The starting design was a helical minibinder of 63 residues, for which the model found no settled position on the target, an SCO family protein from an Actinomycetes bacterium.

Target sequence: MPDFSLRNYDGRLVRSSDLRGRVTVLTFLDSQCRESCPVIAWTVARVVESLTPTERRGVRAVAISTDPTEDTRVSVRRFLARNRALGKLQYLGGGQPERALRRVWKSFLVLSSLESGQDTLHSAPVRIYERSGTWVATLHAGADLTPANLAHDIRVVLEQG

Starting design: MMTKQEQKKDLVERAEATTDLEEFEKLLDQFFAVAEQVDDDSEQLIDNFPRLFETQERLLDAQ

A model of the two together, with the target as the first chain:
Amino acid sequence: MPDFSLRNYDGRLVRSSDLRGRVTVLTFLDSQCRESCPVIAWTVARVVESLTPTERRGVRAVAISTDPTEDTRVSVRRFLARNRALGKLQYLGGGQPERALRRVWKSFLVLSSLESGQDTLHSAPVRIYERSGTWVATLHAGADLTPANLAHDIRVVLEQG
Amino acid sequence: MMTKQEQKKDLVERAEATTDLEEFEKLLDQFFAVAEQVDDDSEQLIDNFPRLFETQERLLDAQ
Repeated sequence: MPDFSLRNYDGRLVRSSDLRGRVTVLTFLDSQCRESCPVIAWTVARVVESLTPTERRGVRAVAISTDPTEDTRVSVRRFLARNRALGKLQYLGGGQPERALRRVWKSFLVLSSLESGQDTLHSAPVRIYERSGTWVATLHAGADLTPANLAHDIRVVLEQG
Repeated sequence: MMTKQEQKKDLVERAEATTDLEEFEKLLDQFFAVAEQVDDDSEQLIDNFPRLFETQERLLDAQ
């Protein structure tokens, strides 16, 4: 997992180092997106809610903004609440300088895709990073991203370390 | 008796038809409760969520 330091929509600072030792469910969202982003937020939140207390302590769900200019505290909170994801998914980078987000997007190897405008309805990714920070799985909204598949993959990764 | 898939379709249609925001929000919560019970619906969720959230915005704007 690339190094980053970004603010959650509630103002708290979140560093990539804070995620080490936990399984991270990571995605890229825009609060104005009406197709894949709502499905991602809802699905991730349902899975986080389904985890046992022990499992939940070992898992973090994180979205990184793809539109830091339009993502405000208000728009992000509204987006999360509408998708029943408030408090279940951290949402980082809204209102922060776009050049800082572009460095993060580049480090995650998503800058090229974002600049090309490849916002396809059926291929939005959700990544799973193991406790070491290694990227080990990807699920796609409109394809294999379902609550059951995501919960299964999280549990497998929790067991592997 | 309606299947889970038929229940979701019915809930979406009823949510789109109501003009009452409070009734819409109850139907939306019922839809989410049914959707949690169905395990392979990512494509159907992609189709349903825009309809539900566009309806919600129209009802909020009408307040």

All structures and binding outcomes here were computed, and none was measured. Each variant was built on the baseline, the best design up to that point, and compared with it. Changes are always to the binder, and target residues are identified as such.

## Variant 1

L28→H/D29→G/Q56→F altered two neighbors in helix 2 and one residue in helix 3, none with a defined contact. By the model, the variant was less likely to bind. It too lacked a reliable placement, leaving no contacts to explain the drop.

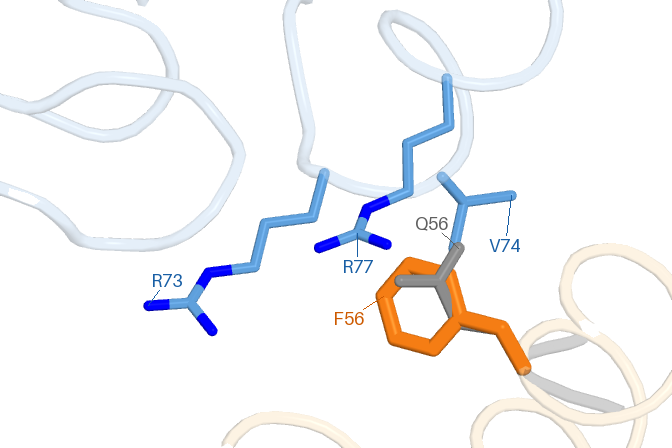
Q56→F near target R73, V74 and R77, with the old binder laid onto the new pose, the old side chain gray, the new one orange and target residues blue. The close-ups each come from a single predicted structure, whose polar contacts are dashed; the text goes by what most predictions agree on, which may be fewer bonds.

## Variant 2

E43→Q/F49→Q/E54→N put amides at three helix 3 positions with no known partners. The model rated binding less likely. The binder's position stayed uncertain, and the starting design remained the baseline.

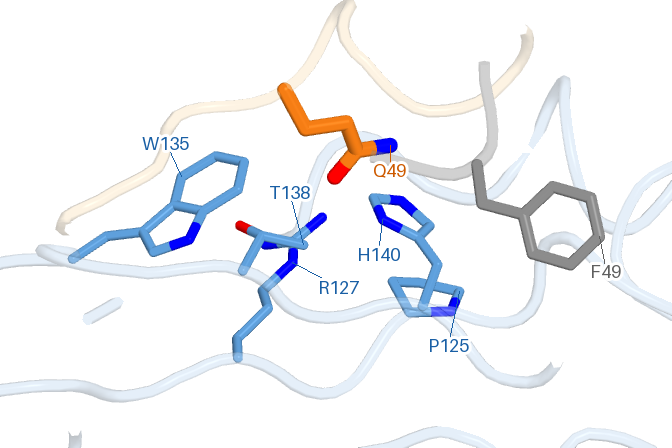
F49→Q near target R127, W135 and H140, with the old binder laid onto the new pose.

## Variant 3

D41→S/F53→Q/E57→D changed a loop residue and two in helix 3, all still without defined contacts. This variant was predicted to be more likely to bind and became the baseline.

The binder now had a definite site. Q53 lay against target P38 and R82 and hydrogen-bonded to target N83, while D57 formed salt bridges with target R34 and R82. S41 made no lasting contact. Polar and acidic groups plausibly suited this arginine-rich patch, though no single change could be credited.

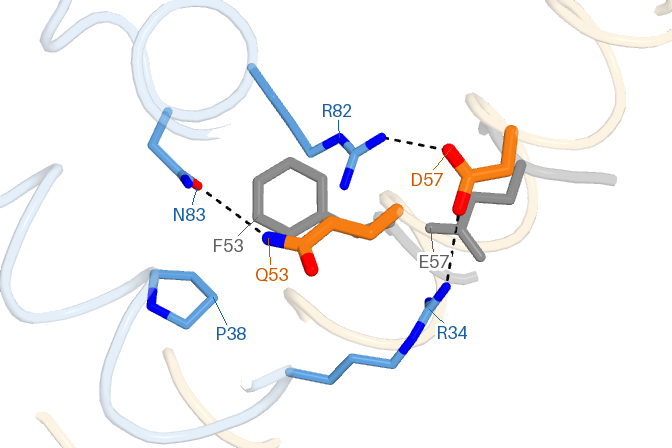
F53→Q/E57→D with target R34, P38, R82 and N83.

## Variant 4

Q53→Y/D57→W placed aromatics at the two positions that engaged target R34, P38, R82 and N83. Binding became less likely in the model, which could no longer place the binder. Lost salt bridges, added bulk or both may have been responsible.

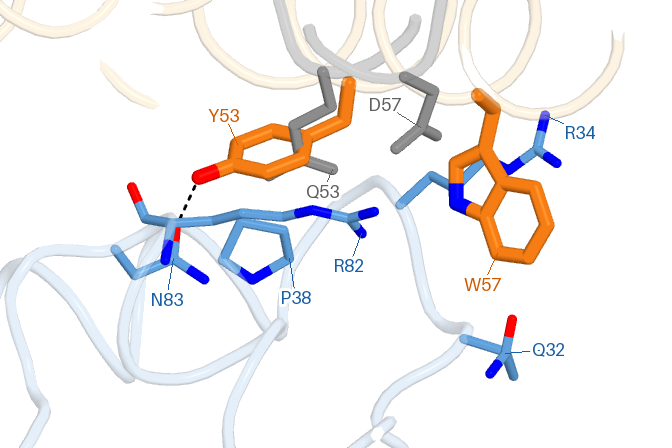
Q53→Y/D57→W with target R34, P38, R82 and N83.

## Variant 5

I46→F enlarged a helix 3 residue that rested against target E35 and H122. The model judged the variant more likely to bind, and F46 was kept.

The ring touched target E35, S36 and V39, probably covering this partly nonpolar surface better than isoleucine had. Further along the helix, Q53, Q56 and L60 gained contact with target R34, R82 and R78, respectively, although Q53 lost its hydrogen bond to target N83.

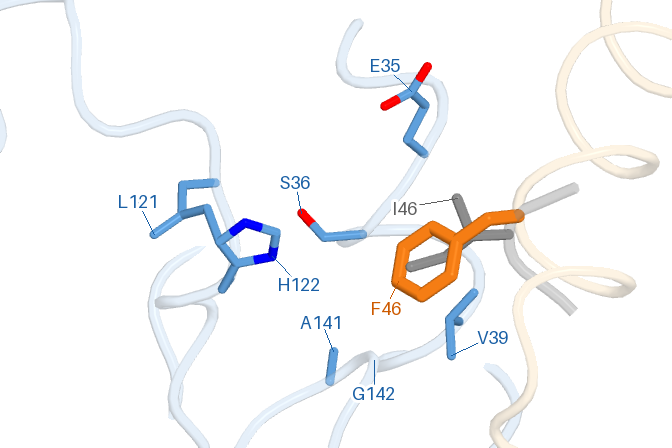
I46→F with target E35, S36, V39 and H122.

## Variant 6

E25→V/D40→E/L60→F changed a salt-bridge partner of target R84, a loop residue that grazed target W42, and a leucine lying against target R78. The result was far less likely to bind, by the model, and had no dependable pose. Valine could not keep the salt bridge, but the three effects were not separable.

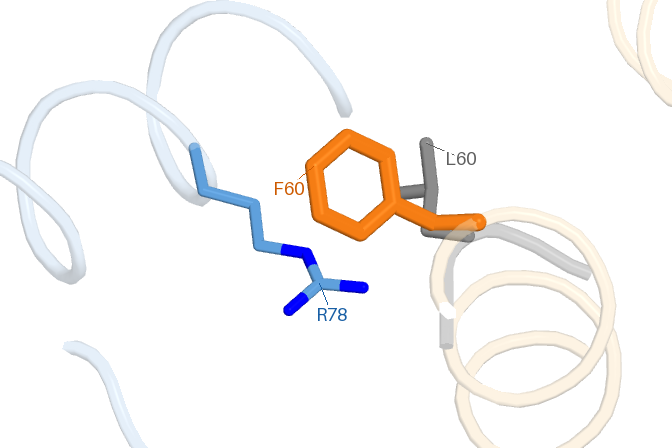
L60→F beside target R78, with the variant laid onto the earlier design's pose.

## Variant 7

Q56→E put a charge on a helix 3 residue that touched and hydrogen-bonded to target R82. The model found binding less likely.

E56 did form a salt bridge with that arginine. However, Q53 lost contact with target R34, and both L60 and D61 let go of target R78, which may have outweighed the new pairing.

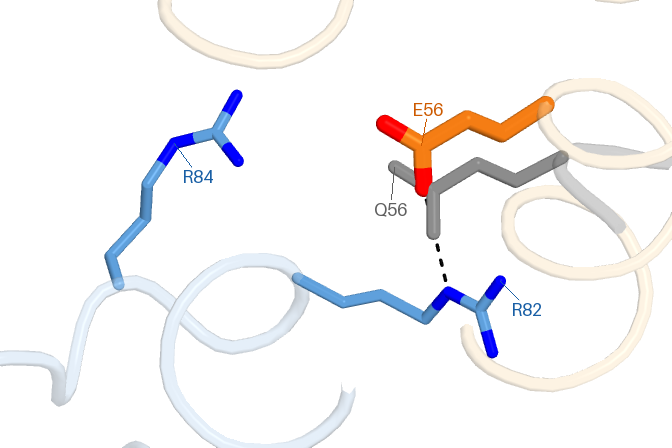
Q56→E with target R82 and R84.

## Variant 8

T19→D/Q56→E combined the same change opposite target R82 with one at a loop residue that had no regular contact. Predicted binding was far less likely, and the placement became uncertain. Since Q56→E alone had kept a pose, D19 appeared to add to the damage, for reasons the contacts did not reveal.

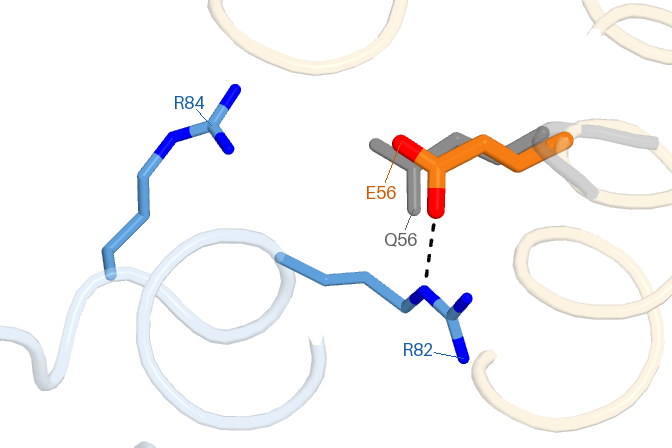
Q56→E, made together with T19→D, near target R82 and R84.

## Variant 9

Q56→F replaced the hydrogen-bonding partner of target R82 with an aromatic ring. This left the binder far less likely to bind, by the model, and without a settled position. The ring could not accept the arginine's hydrogen bond and may have been too bulky.

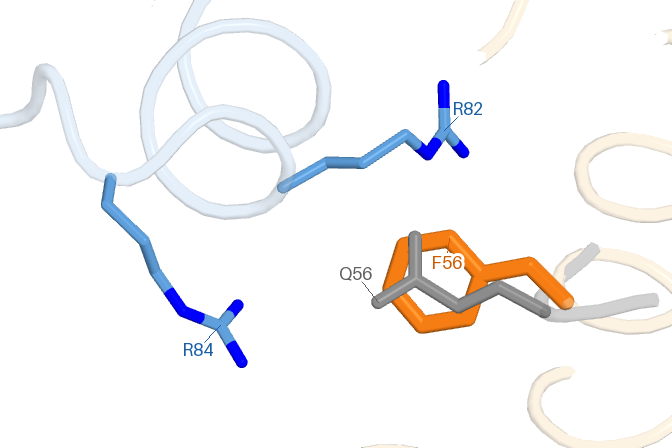
Q56→F near target R82 and R84, with the variant laid onto the earlier design's pose.

## Variant 10

K8→R/Q44→E altered residues in helices 1 and 3, neither in sustained contact with the target. The model considered the variant far less likely to bind and could not position it reliably. The contacts offered no explanation.

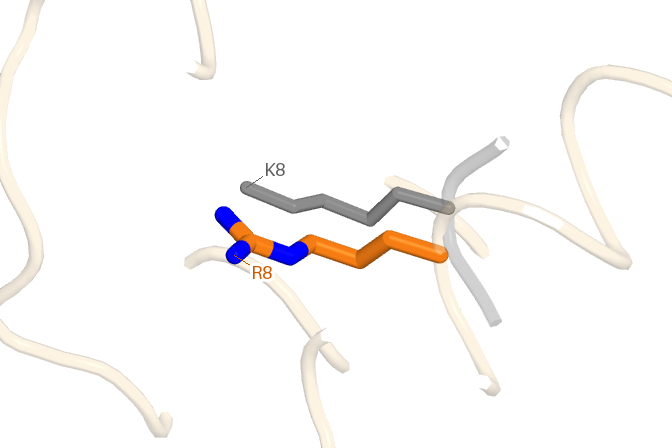
K8→R, with no target residue close enough to be drawn.

## Variant 11

P50→K replaced a helix 3 proline that only brushed target R34. By the model, binding was about as likely as before, so the baseline stood.

K50 just reached target E35. E36 gained a salt bridge to target R46, and S42 a hydrogen bond to the backbone of target A143. Against that, E36 left target W42 and neared the like-charged target E49, while E25 and L28 lost target R84. Gains and losses seemed to cancel.

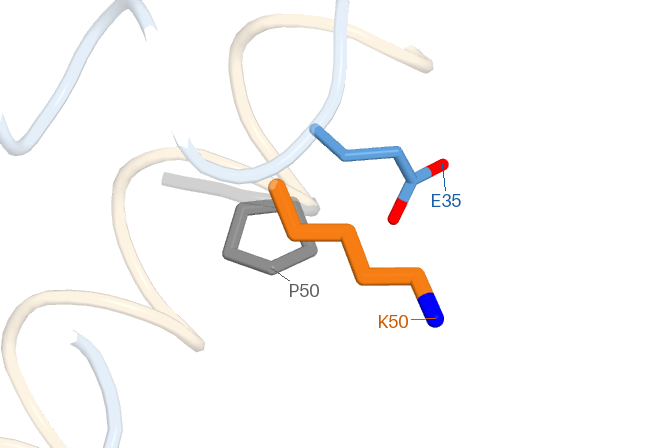
P50→K beside target E35, with the old binder laid onto the new pose.

## Variant 12

K26→E/F32→K/Q53→S changed a noncontacting helix 2 lysine, a ring lying against target W42 and R84, and the glutamine touching target R34, P38 and R82. Binding was far less likely according to the model, and no clear pose survived. Lysine would have brought positive charge near target R84 and serine had less reach, so either could have contributed.

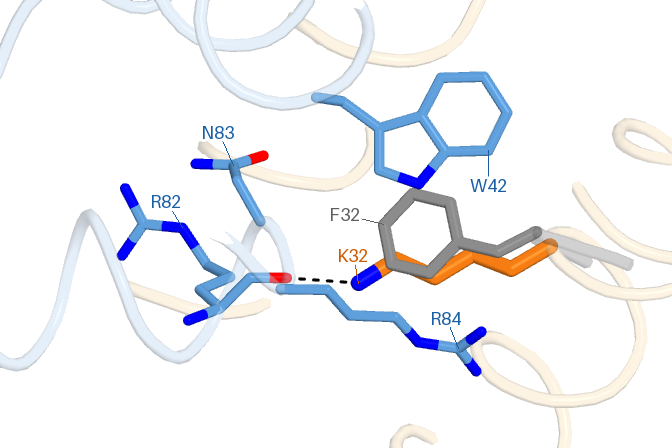
F32→K with target W42, R82, N83 and R84.

## Variant 13

P50→K/Q56→E joined two earlier changes, at the proline skimming target R34 and the glutamine bonded to target R82. Together they made the design more likely to bind, by the model, and both entered the baseline.

K50 formed a salt bridge with target E35, and E56 one with target R82. E36 paired with target R46 and S42 bonded to the backbone of target A143, while E25 and L28 lost target R84 and D39 lost its bond to target A148. Neither change had helped alone. Removing the proline perhaps let helix 3 settle so that both charges were useful.

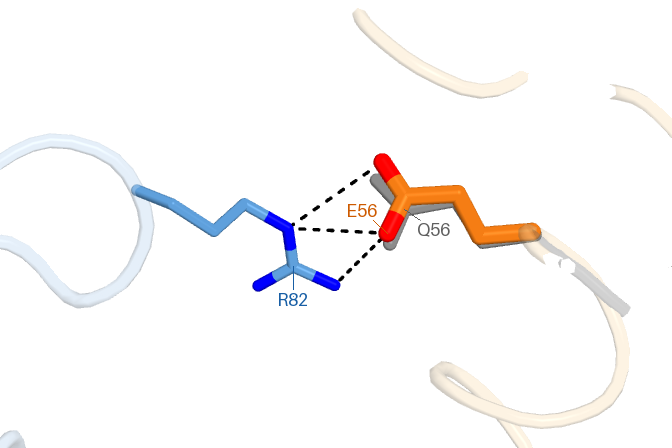
Q56→E beside target R82, with the old binder laid onto the new pose.

## Variant 14

F32→L/E56→R shrank the residue against target W42 and R84 and reversed the charge paired with target R82. The model scored this as less likely to bind.

L32 kept both contacts, but R56 put a positive charge beside target R82, and D29 lost its salt bridge to target R84 as E36 gained one. Repulsion was a plausible cause, though the smaller leucine may also have mattered.

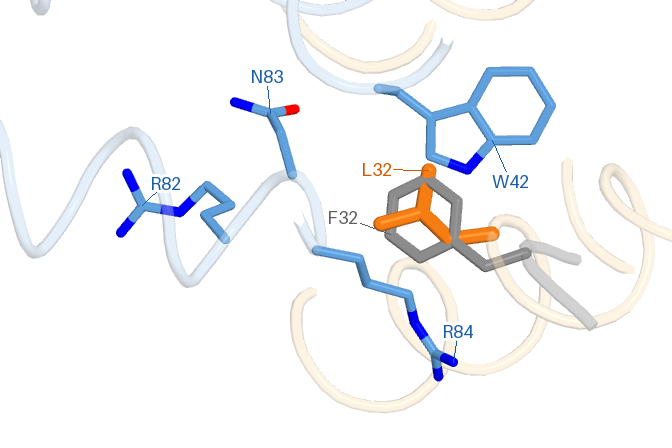
F32→L with target W42, R82, N83 and R84.

## Variant 15

Q53→E made an acid of the glutamine that now leaned on target R34. The variant came out far less likely to bind in the model.

Locally it looked favorable, as E53 touched target P38 and made a salt bridge and a backbone hydrogen bond with target R34. Yet S42 lost target A143 and D144, and L45 lost target T146. The extra pairing may have pulled the start of helix 3 away from that target loop.

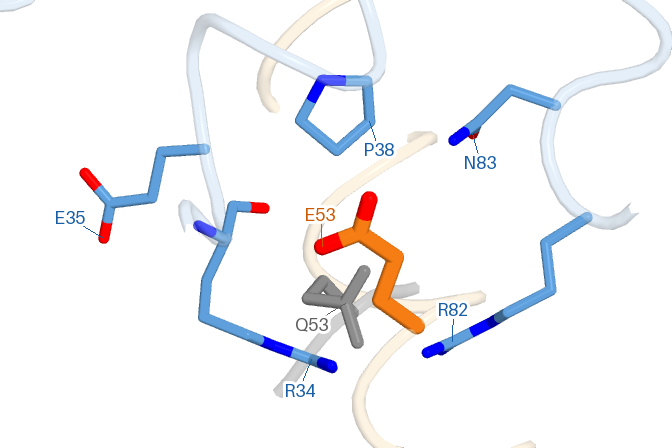
Q53→E with target R34, E35, P38 and R82.

## Variant 16

L60→E changed a leucine late in helix 3 that no longer touched the target consistently. The model found the variant more likely to bind, and it became the baseline.

E60 made no firm contact either. E43 came to rest against target G142, and K50 lost its salt bridge to target E35. These shifts did not clearly explain the gain, although an acid may have suited the nearby arginines better than an exposed leucine.

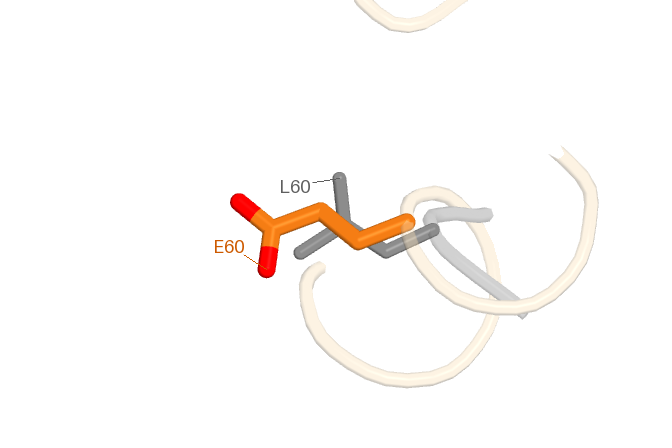
L60→E, with no target residue close enough to be drawn.

## Variant 17

D29→W/F49→Y replaced a salt-bridge partner of target R84 and added a hydroxyl to the ring seated on target P38, V39 and W42. Modelled binding became far less likely, with no trustworthy placement. Losing the charge pair or pushing a polar group into a nonpolar patch could each have done harm.

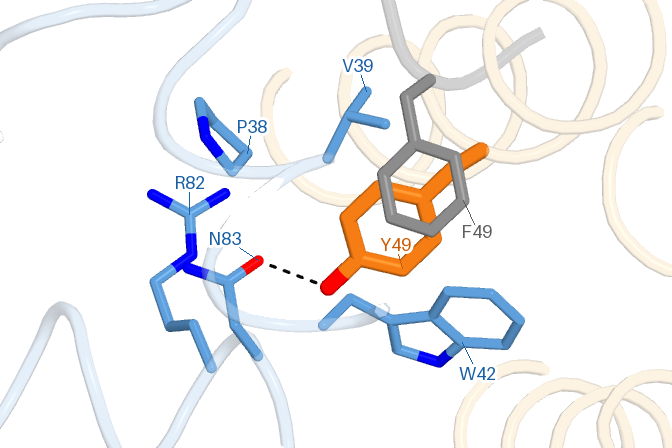
F49→Y with target P38, V39 and W42.

## Variant 18

K8→R/Q44→E repeated the changes of variant 10 on the current baseline, where both residues still lacked stable contacts. This time the model rated binding more likely, and both were kept.

Neither new side chain engaged the target steadily, but the pose shifted. D39 hydrogen-bonded to target T146 and the backbone of target A148, while S42 released target G142 and A143. The effect was apparently indirect and depended on the rest of the sequence.

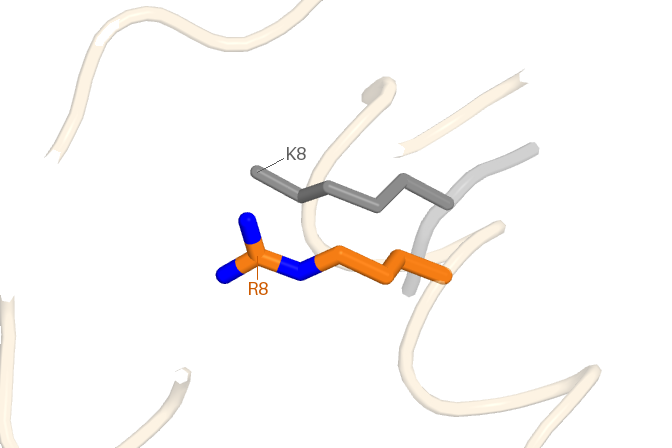
K8→R on the later baseline, with no target residue close enough to be drawn.

## What the predictions favored

Variant 18 was the best overall, with a confidently modelled interface, and was far more likely to bind than the starting design, by the model. It carried K8→R/D41→S/Q44→E/I46→F/P50→K/Q53 in place of F53, together with Q56→E/E57→D/L60→E.

Final design: MMTKQEQRKDLVERAEATTDLEEFEKLLDQFFAVAEQVDDSSEELFDNFKRLQETEDRLEDAQ

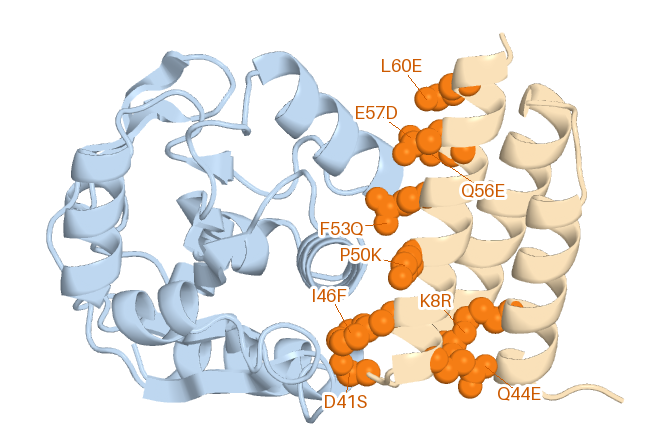
The final complex, with the target pale blue, the binder pale orange and side chains that differ from the start as orange spheres.

The predictions favored a hydrophobic center, with binder F32, A35, L45, F46 and F49 covering the surface around target P38, V39 and W42. Around it they favored acids facing arginines: D29 with target R84, E36 with target R46, E56 with target R82, D57 with target R34, R78 and R82, and E60 with target R78. K50 paired with target E35, and E56 had helped only in its company. Neutral Q53 lay against target P38 and R82, while the short polar D39 and S41 hydrogen-bonded to the target stretch from G142 to A148.

The clearest things to avoid were phenylalanine at binder position 56 and glutamate at 53. Changes tested only in combination also argued against positive charge at 32 or 56, bulky aromatics at 29, 53 or 57, and tyrosine at 49. An added salt bridge was favored only when the rest of the interface could accommodate it.